# A minibinder against a Xanthomonadaceae molybdopterin-dependent oxidoreductase

Target sequence: MAPVDVALDADRLAALPRVTAVGSAHGKTLSCEGVSLAALLRASGAMPAEPLRGAQLARVVVISARDGYRAAYSLAELDASLGAREVVLTNRCNGAALDADDGPWRLIAPGESRPARWVRQVESIRVIDAP

Starting binder: SREEEVEELKRRLRQFQANVPSMSEENQAKAREFLAFMFKRVDDEDEDLEYLADRLEQPVKNLQ

Backbone model:
């Protein structure tokens, strides 16, 4: 299937419902708010609104930071009928807007043992076929 | 210890930094952004050193 780039412009993101994610790692807690990654993908046409079927089961979301750091999530792990993982693209944490070192956007994925996929300074989001 | 982890990260960052002039101009720009991020945060006592270590591994592979 063709790659789909997900726009991160302010108007798109402001139109989505705000949600809260609480991530804990190494005894530190971040209470962050932003937009659901799955909701953003659906609004962008990058993920179907219906339960995933067929070829969509083999697609992944690549999150890239400003400096090229990347992490991936499968569409299936985000799908409510399958993995149902909560992943939130956040721009506020612990009562404040993210500074330039972490933001303007940072992913939070609660329940992960290490914050390696909590990508900071998110620059691009792209859905592709798994290689 | 945390101090030992910080010094090890700094050693690896300095090794990576020394290779930047041999990269393409496009990769040099990405490497400079990465190094700025890392050096600003490596001495922050509240920073997650495990995250920084994971983040370091990608540029070694991808920015040659």
């Amino acid at each position: 299937m063709a790659p789909v780039d997900v726009a991160l412009d302010a108007d798109r993101l402001a139109a989505l419902p705000r949600v809260t994610a609480v991530g804990s790692a190494h005894g530190k807690t971040l209470s962050c708010e932003g937009v659901s990654l799955a909701a953003l993908l659906r609004a962008s046409g990058a993920m179907p609104a219906e339960p995933l079927r067929g070829a969509q089961l083999a697609r992944v979301v690549v999150i890239s930071a400003r400096d090229g750091y990347r992490a991936a999530y499968s569409l299936a792990e985000l799908d409510a009928s399958l993995g149902a993982r909560e992943v939130v693209l956040t721009n506020r944490c612990n009562g404040a807007a993210l500074d330039a070192d972490d933001g303007p956007w940072r992913l939070i994925a609660p329940g992960e043992s290490r914050p390696a996929r909590w990508v900071r300074q998110v620059e691009s989001i792209r859905v592709i076929d798994a290689p | 210890s945390r101090e030992e982890e910080v010094e090890e990260l700094k050693r690896r960052l300095r090794q990576f930094q020394a290779n930047v002039p041999s990269m393409s101009e496009e990769n040099q720009a990405k490497a400079r952004e990465f190094l700025a991020f890392m050096f600003k945060r490596v001495d922050d006592e509240d920073e997650d050193l495990e995250y920084l270590a994971d983040r370091l591994e990608q540029p070694v592979k991808n920015l040659q």

All structures and effects described here were computed from predicted complexes, and none was measured.

## Helix 2 and the acidic loop

The first candidate was K30R/E47Q. The binder's K30, on helix 2, only grazed target D67, while E47, in the following loop, formed a salt bridge with target R120. The modelled interaction got weaker, and no reliable pose emerged. Glutamine has glutamate's shape without its charge, so the lost bridge was a plausible cause, though K30R could have contributed.

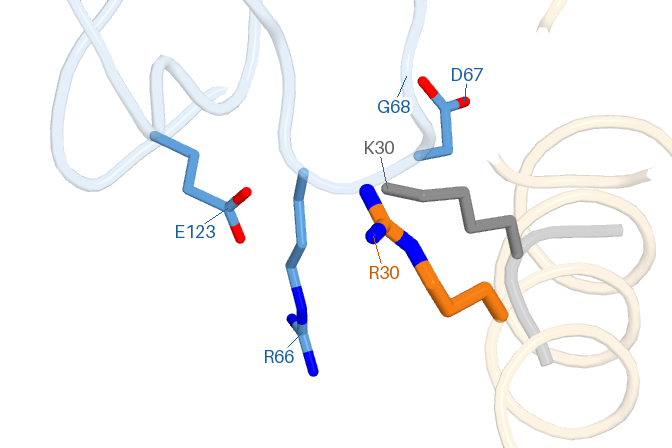
K30R near target R66, D67, G68 and E123, with the old side chain gray, the new one orange and target residues blue. Dashes in these pictures mark polar contacts in a single prediction; some don't hold up in repeat predictions, and the text doesn't count them.

E33R/E47R reversed two charges: binder E33 had paired with target R66 and lain against D67, and E47 had paired with R120. This was predicted to be harmful, with no dependable placement of the binder. Either new arginine could have been repelled by the target arginine facing it.

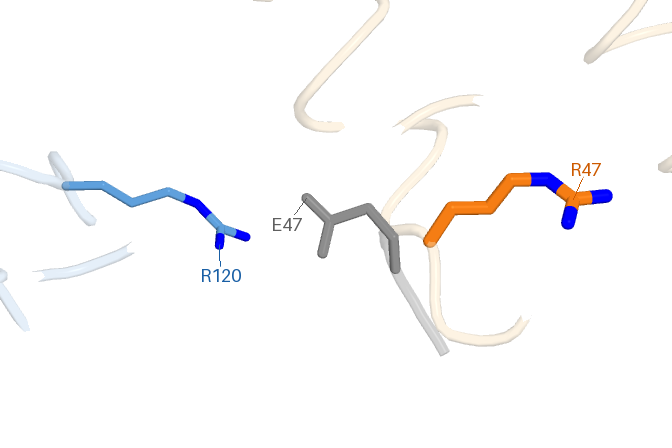
E47R beside target R120.

## Helix 3 and its neighbours

N62R changed a residue near the end of the binder's helix 3 that just brushed target R70. The swap was predicted to be harmless, but no real help. R62 sat close to the like charge of R70, while binder K30 gained a salt bridge with target E123; these effects may have offset each other.

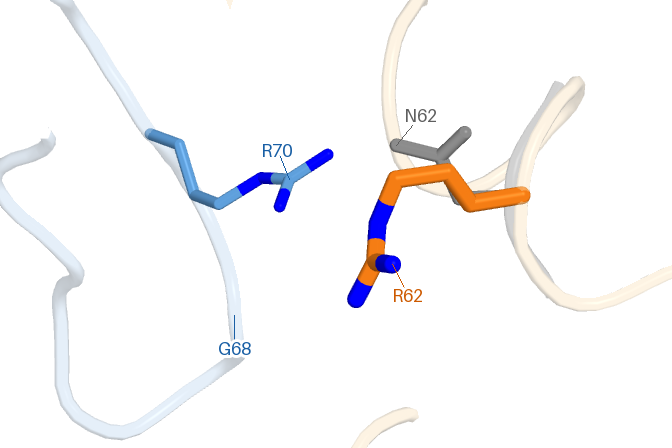
N62R with target G68 and R70.

In F37N/D54M, binder F37 had rested against target R120 and Q121, and D54 had formed a salt bridge with R114. The candidate was expected to be a weaker binder, and its pose was uncertain. Losing the aromatic packing, the charge pair or both could have been responsible.

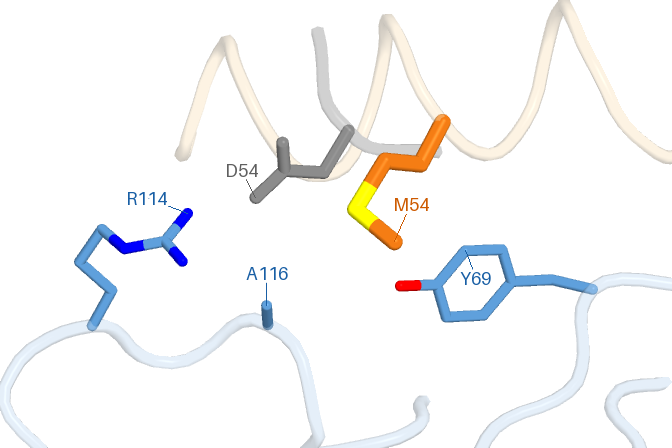
D54M with target Y69, R114 and A116.

F34H/Y51W exchanged two of the binder's rings: F34, which lay against target D67, and Y51, which packed against Y69 and R120. The modelled interaction stayed about as strong. H34 added a hydrogen bond to D67, and W51 packed against P115 and R120 and bonded to the P115 backbone. Binder K30 reached E123, but D46 lost its bridge to target K28 and D48 left P115. Gains and losses apparently balanced.

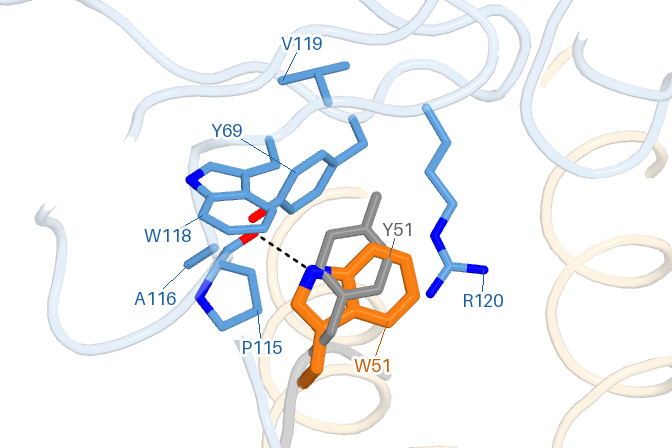
Y51W among target Y69, P115, A116, W118, V119 and R120.

Next, E47Q/Y51K altered both the binder's bridge to target R120 and its ring against Y69 and R120. The pair was predicted to be harmful and gave no trustworthy pose. Trading an acid and a ring for an amide and a cation probably suited this arginine-rich patch poorly.

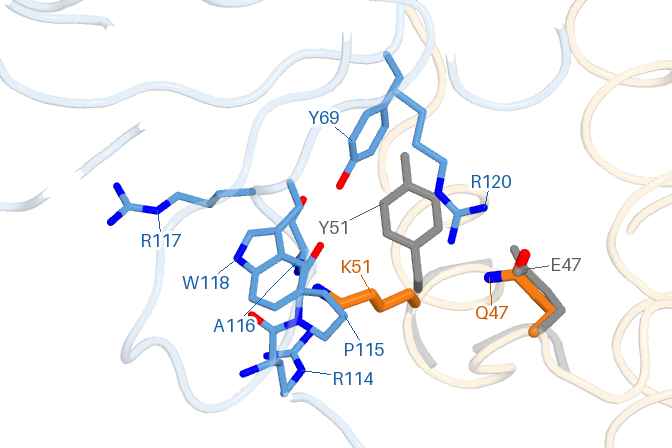
Y51K and E47Q laid onto the parent's pose, with target Y69, R114, P115, A116, R117, W118 and R120.

E47Q/E50M neutralized the binder's partner for target R120 together with E50, which packed and paired with R114. A weaker binder was expected, again without a settled pose. Every candidate lacking E47 had now lost ground, which cast suspicion on that position, although each carried another swap.

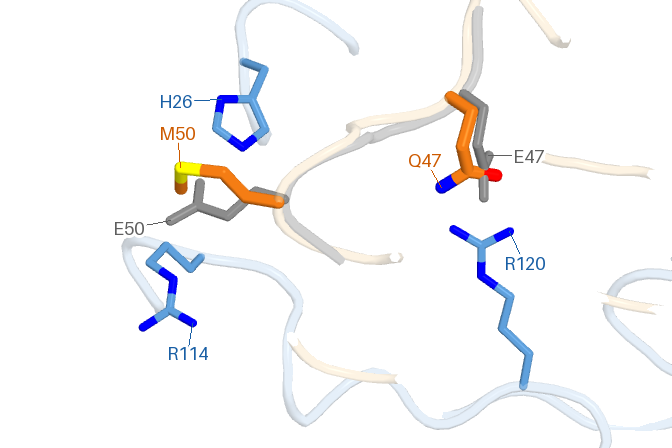
E50M and E47Q laid onto the parent's pose, with target H26, R114 and R120.

## The contacts with target K28 and R66 to R70

E33R/D46N replaced the binder acids that bridged to target R66 and K28, respectively. Together the swaps were predicted to be harmless. R33 still lay against R66 and D67 and bonded to the R66 backbone despite the like charge; N46 hardly reached K28, and binder D48 slipped off P115. Both bridges therefore seemed dispensable, making E47R the likelier problem in E33R/E47R.

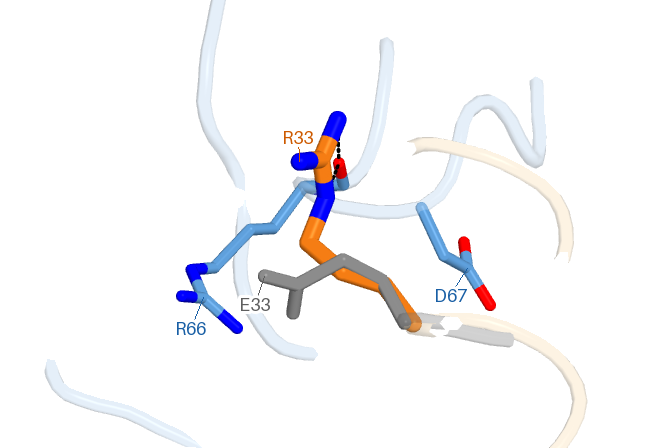
E33R with target R66 and D67.

P59A/N62R combined a swap at the binder's P59, in helix 3 and without lasting target contact, with one at N62, which skimmed target R70. The modelled interaction got stronger, and this became the parent sequence. A59 made no steady contact either, but R62 now hydrogen-bonded to the backbone of target G68. Binder K30 gained the E123 bridge, while D48 and Q58 lost packing against P115 and R70, respectively. Since N62R alone had changed little, P59A evidently mattered in this pairing. Proline disrupts helical hydrogen bonding, so alanine may have steadied the helix and positioned R62 better.

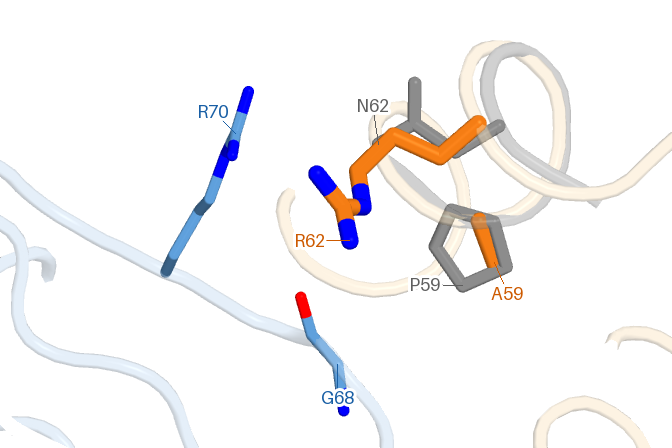
N62R and P59A, with target G68 and R70.

D46P/Q58M replaced the binder's loop partner for target K28 and a glutamine that lay against Y69 and bonded to the R70 backbone. It was expected to be a much weaker binder, and no convincing pose was found. Methionine cannot replace the amide's hydrogen bond, and proline might have distorted the loop.

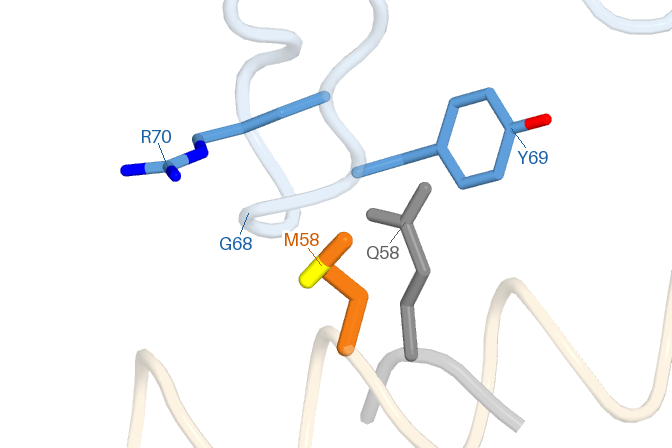
Q58M with target G68, Y69 and R70.

With F34Y/D54W, the binder's ring against target D67 gained a hydroxyl, and its aspartate paired with R114 became tryptophan. The modelled interaction got far weaker, leaving the pose unresolved. Position 34 had tolerated histidine, so burdening position 54 with a large uncharged ring seemed the more likely cause.

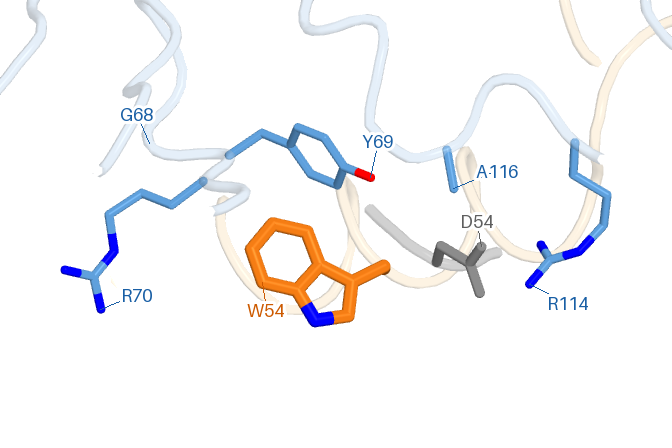
D54W with target G68, Y69, R70, R114 and A116.

F37K/R55Q changed binder F37, which packed against target R120 and Q121, and R55, which bridged to D67 and lay against Y69. The combination was predicted to be helpful and was carried forward as the parent sequence. Q55 kept the Y69 packing and hydrogen-bonded to D67, whereas K37 merely sat near the like charge of R66. Binder Y51 gained a bond to the R120 backbone and D54 settled against Y69; K30 lost its links to R66 and E123, and E33 its packing on R66. Helix 3 may have seated better at the expense of helix 2, though neither swap could be credited alone.

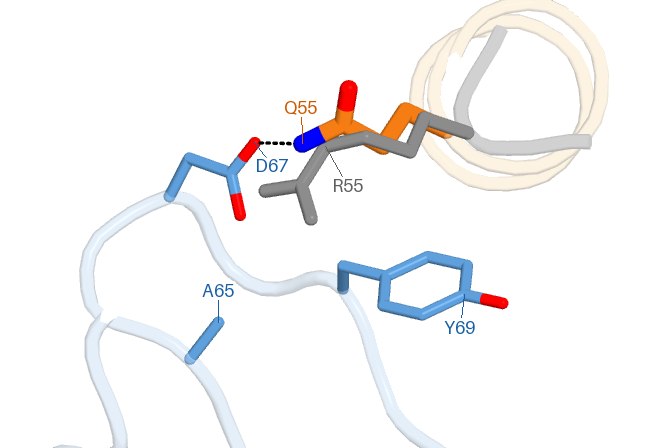
R55Q with target A65, D67 and Y69.

## The loop and the face of helix 3

E47A, by itself, cut back the binder glutamate paired with target R120. The swap was predicted to be very harmful, and the binder could no longer be placed reliably. This isolated position 47 and supported the inference that its negative charge anchored the interface, consistent with the glutamine and arginine candidates.

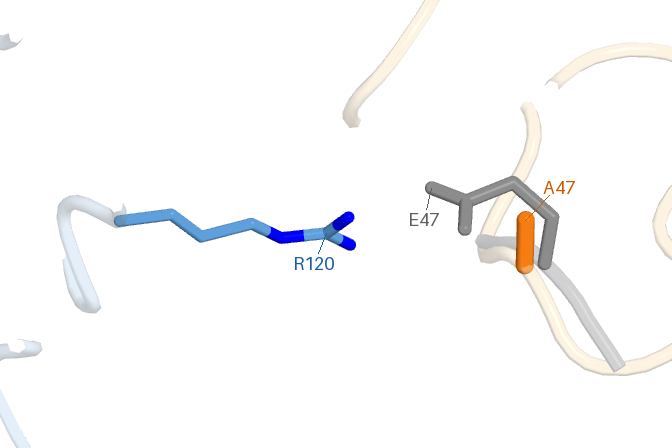
E47A laid onto the parent's pose, with target R120.

In D46M/R62G, binder D46 had bridged to target K28, and R62 had packed against G68 and bonded to the backbones of D67 and G68. The modelled interaction weakened. M46 held K28 through a backbone hydrogen bond, while G62 made no lasting contact. Given the earlier tolerance of D46N, the loss of R62 was the likelier explanation, and glycine may also have frayed the helix.

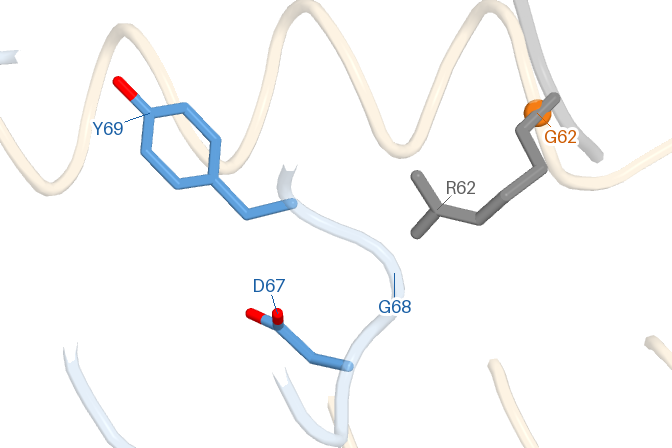
R62G with target D67, G68 and Y69.

D48E/Y51F lengthened the binder aspartate that packed and hydrogen-bonded with target H26, and removed the hydroxyl from Y51, which touched Y69, A116 and R120 and bonded to the R120 backbone. A far weaker binder was expected, with no credible pose. Both swaps were conservative, suggesting that the exact reach of D48, the hydroxyl of Y51 or both mattered.

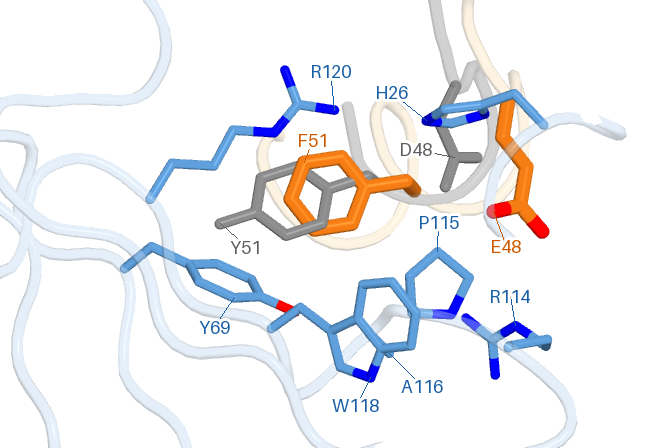
Y51F and D48E, with target H26, Y69, R114, P115, A116, W118 and R120.

Y51R/R62Q replaced that same binder tyrosine and the arginine holding the target backbone at D67 and G68. The modelled interaction got much weaker, and the pose shifted. R51 bridged to D67, lay against Y69 and bonded to the W118 backbone, but sat near the positive R120; Q62 had no steady contact. Binder R2 took over target H26 from D48, and K37 moved from R66 to pair with D67. The new contacts apparently could not make up for the displaced ones.

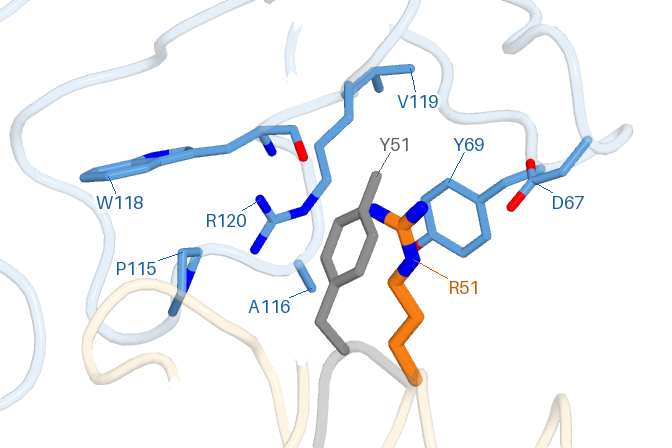
Y51R with target D67, Y69, P115, A116, W118, V119 and R120.

E50D/D54F altered both binder acids paired with target R114, of which D54 also touched Y69. This was predicted to be strongly harmful, and the binder adopted a different pose. D50 kept its bridge and touched A116, while F54 lay across D67, G68 and Y69. As with methionine and tryptophan, position 54 had lost its charge and gained bulk, a plausible shared cause, although it was never changed alone.

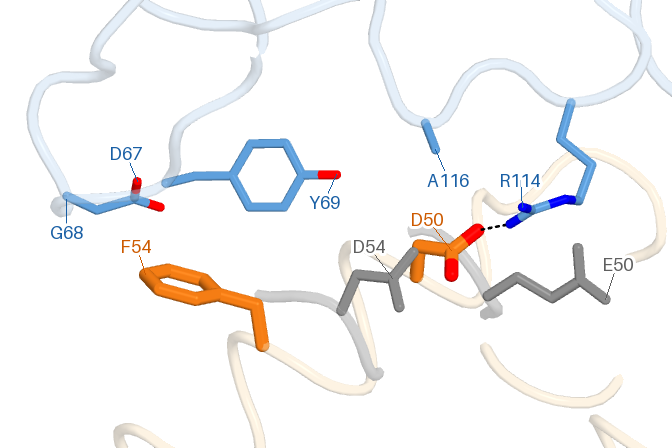
D54F and E50D, with target D67, G68, Y69, R114 and A116.

Q58K replaced only the binder glutamine that rested against target Y69 and bonded to the R70 backbone. The candidate was expected to be a much weaker binder and had no well-defined pose. Lysine brought a positive charge near R70, but the neutral methionine candidate had also suffered, so losing the amide's backbone bond fitted both results better.

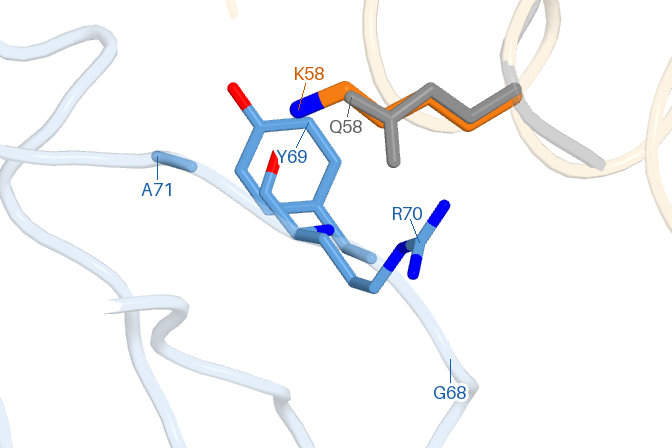
Q58K laid onto the parent's pose, with target G68, Y69, R70 and A71.

## Helix 2 beside target D101

R41K changed a binder arginine that, in the current parent sequence, only skirted target D101 and Q121. The modelled interaction got stronger, and the swap was kept. K41 packed against D101, though it lay near the like charge of R120. The slimmer lysine may have fitted more easily, but the contacts did not clearly explain the gain.

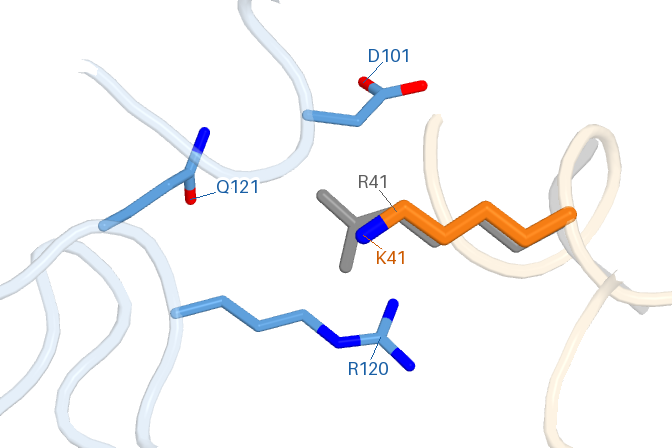
R41K with target D101, R120 and Q121.

## What this target wants

The best design carried F37K/R41K/R55Q/P59A/N62R. It had a confidently modelled interface and was expected to be a far stronger binder than the starting sequence.

Final binder: SREEEVEELKRRLRQFQANVPSMSEENQAKAREFLAKMFKKVDDEDEDLEYLADQLEQAVKRLQ

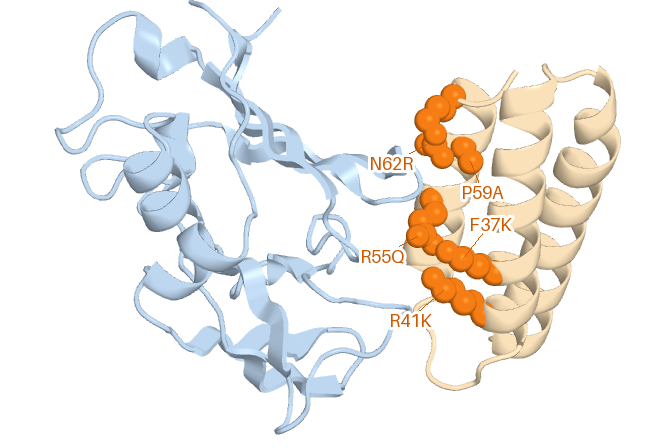
The final complex, with the target pale blue, the binder pale orange and the side chains that differ from the start as orange spheres.

The predictions favored acids facing the target's loop arginines. Binder E47 against R120 had the clearest support, while E50 and D54 against R114, and D48 against H26, were changed only in paired swaps. Beside target Y69 and R120, position 51 appeared to need a ring able to donate a hydrogen bond: tyrosine, or tryptophan in the one pairing tried.

Along target D67 to R70, the predictions favored hydrogen bonding from an unbroken helix 3, with Q58 and R62 reaching the backbone and alanine replacing proline at 59. Q55 against D67 was favored together with K37, and lysine was preferred to arginine at 41. The bridges from binder E33 and D46 seemed more negotiable.

The swaps to avoid, by these predictions, were those that removed the charge at 47 or the amide at 58 and, less certainly, those that put a bulky hydrophobic side chain at 54 or a cation at 51, or took away R62 once it was in place.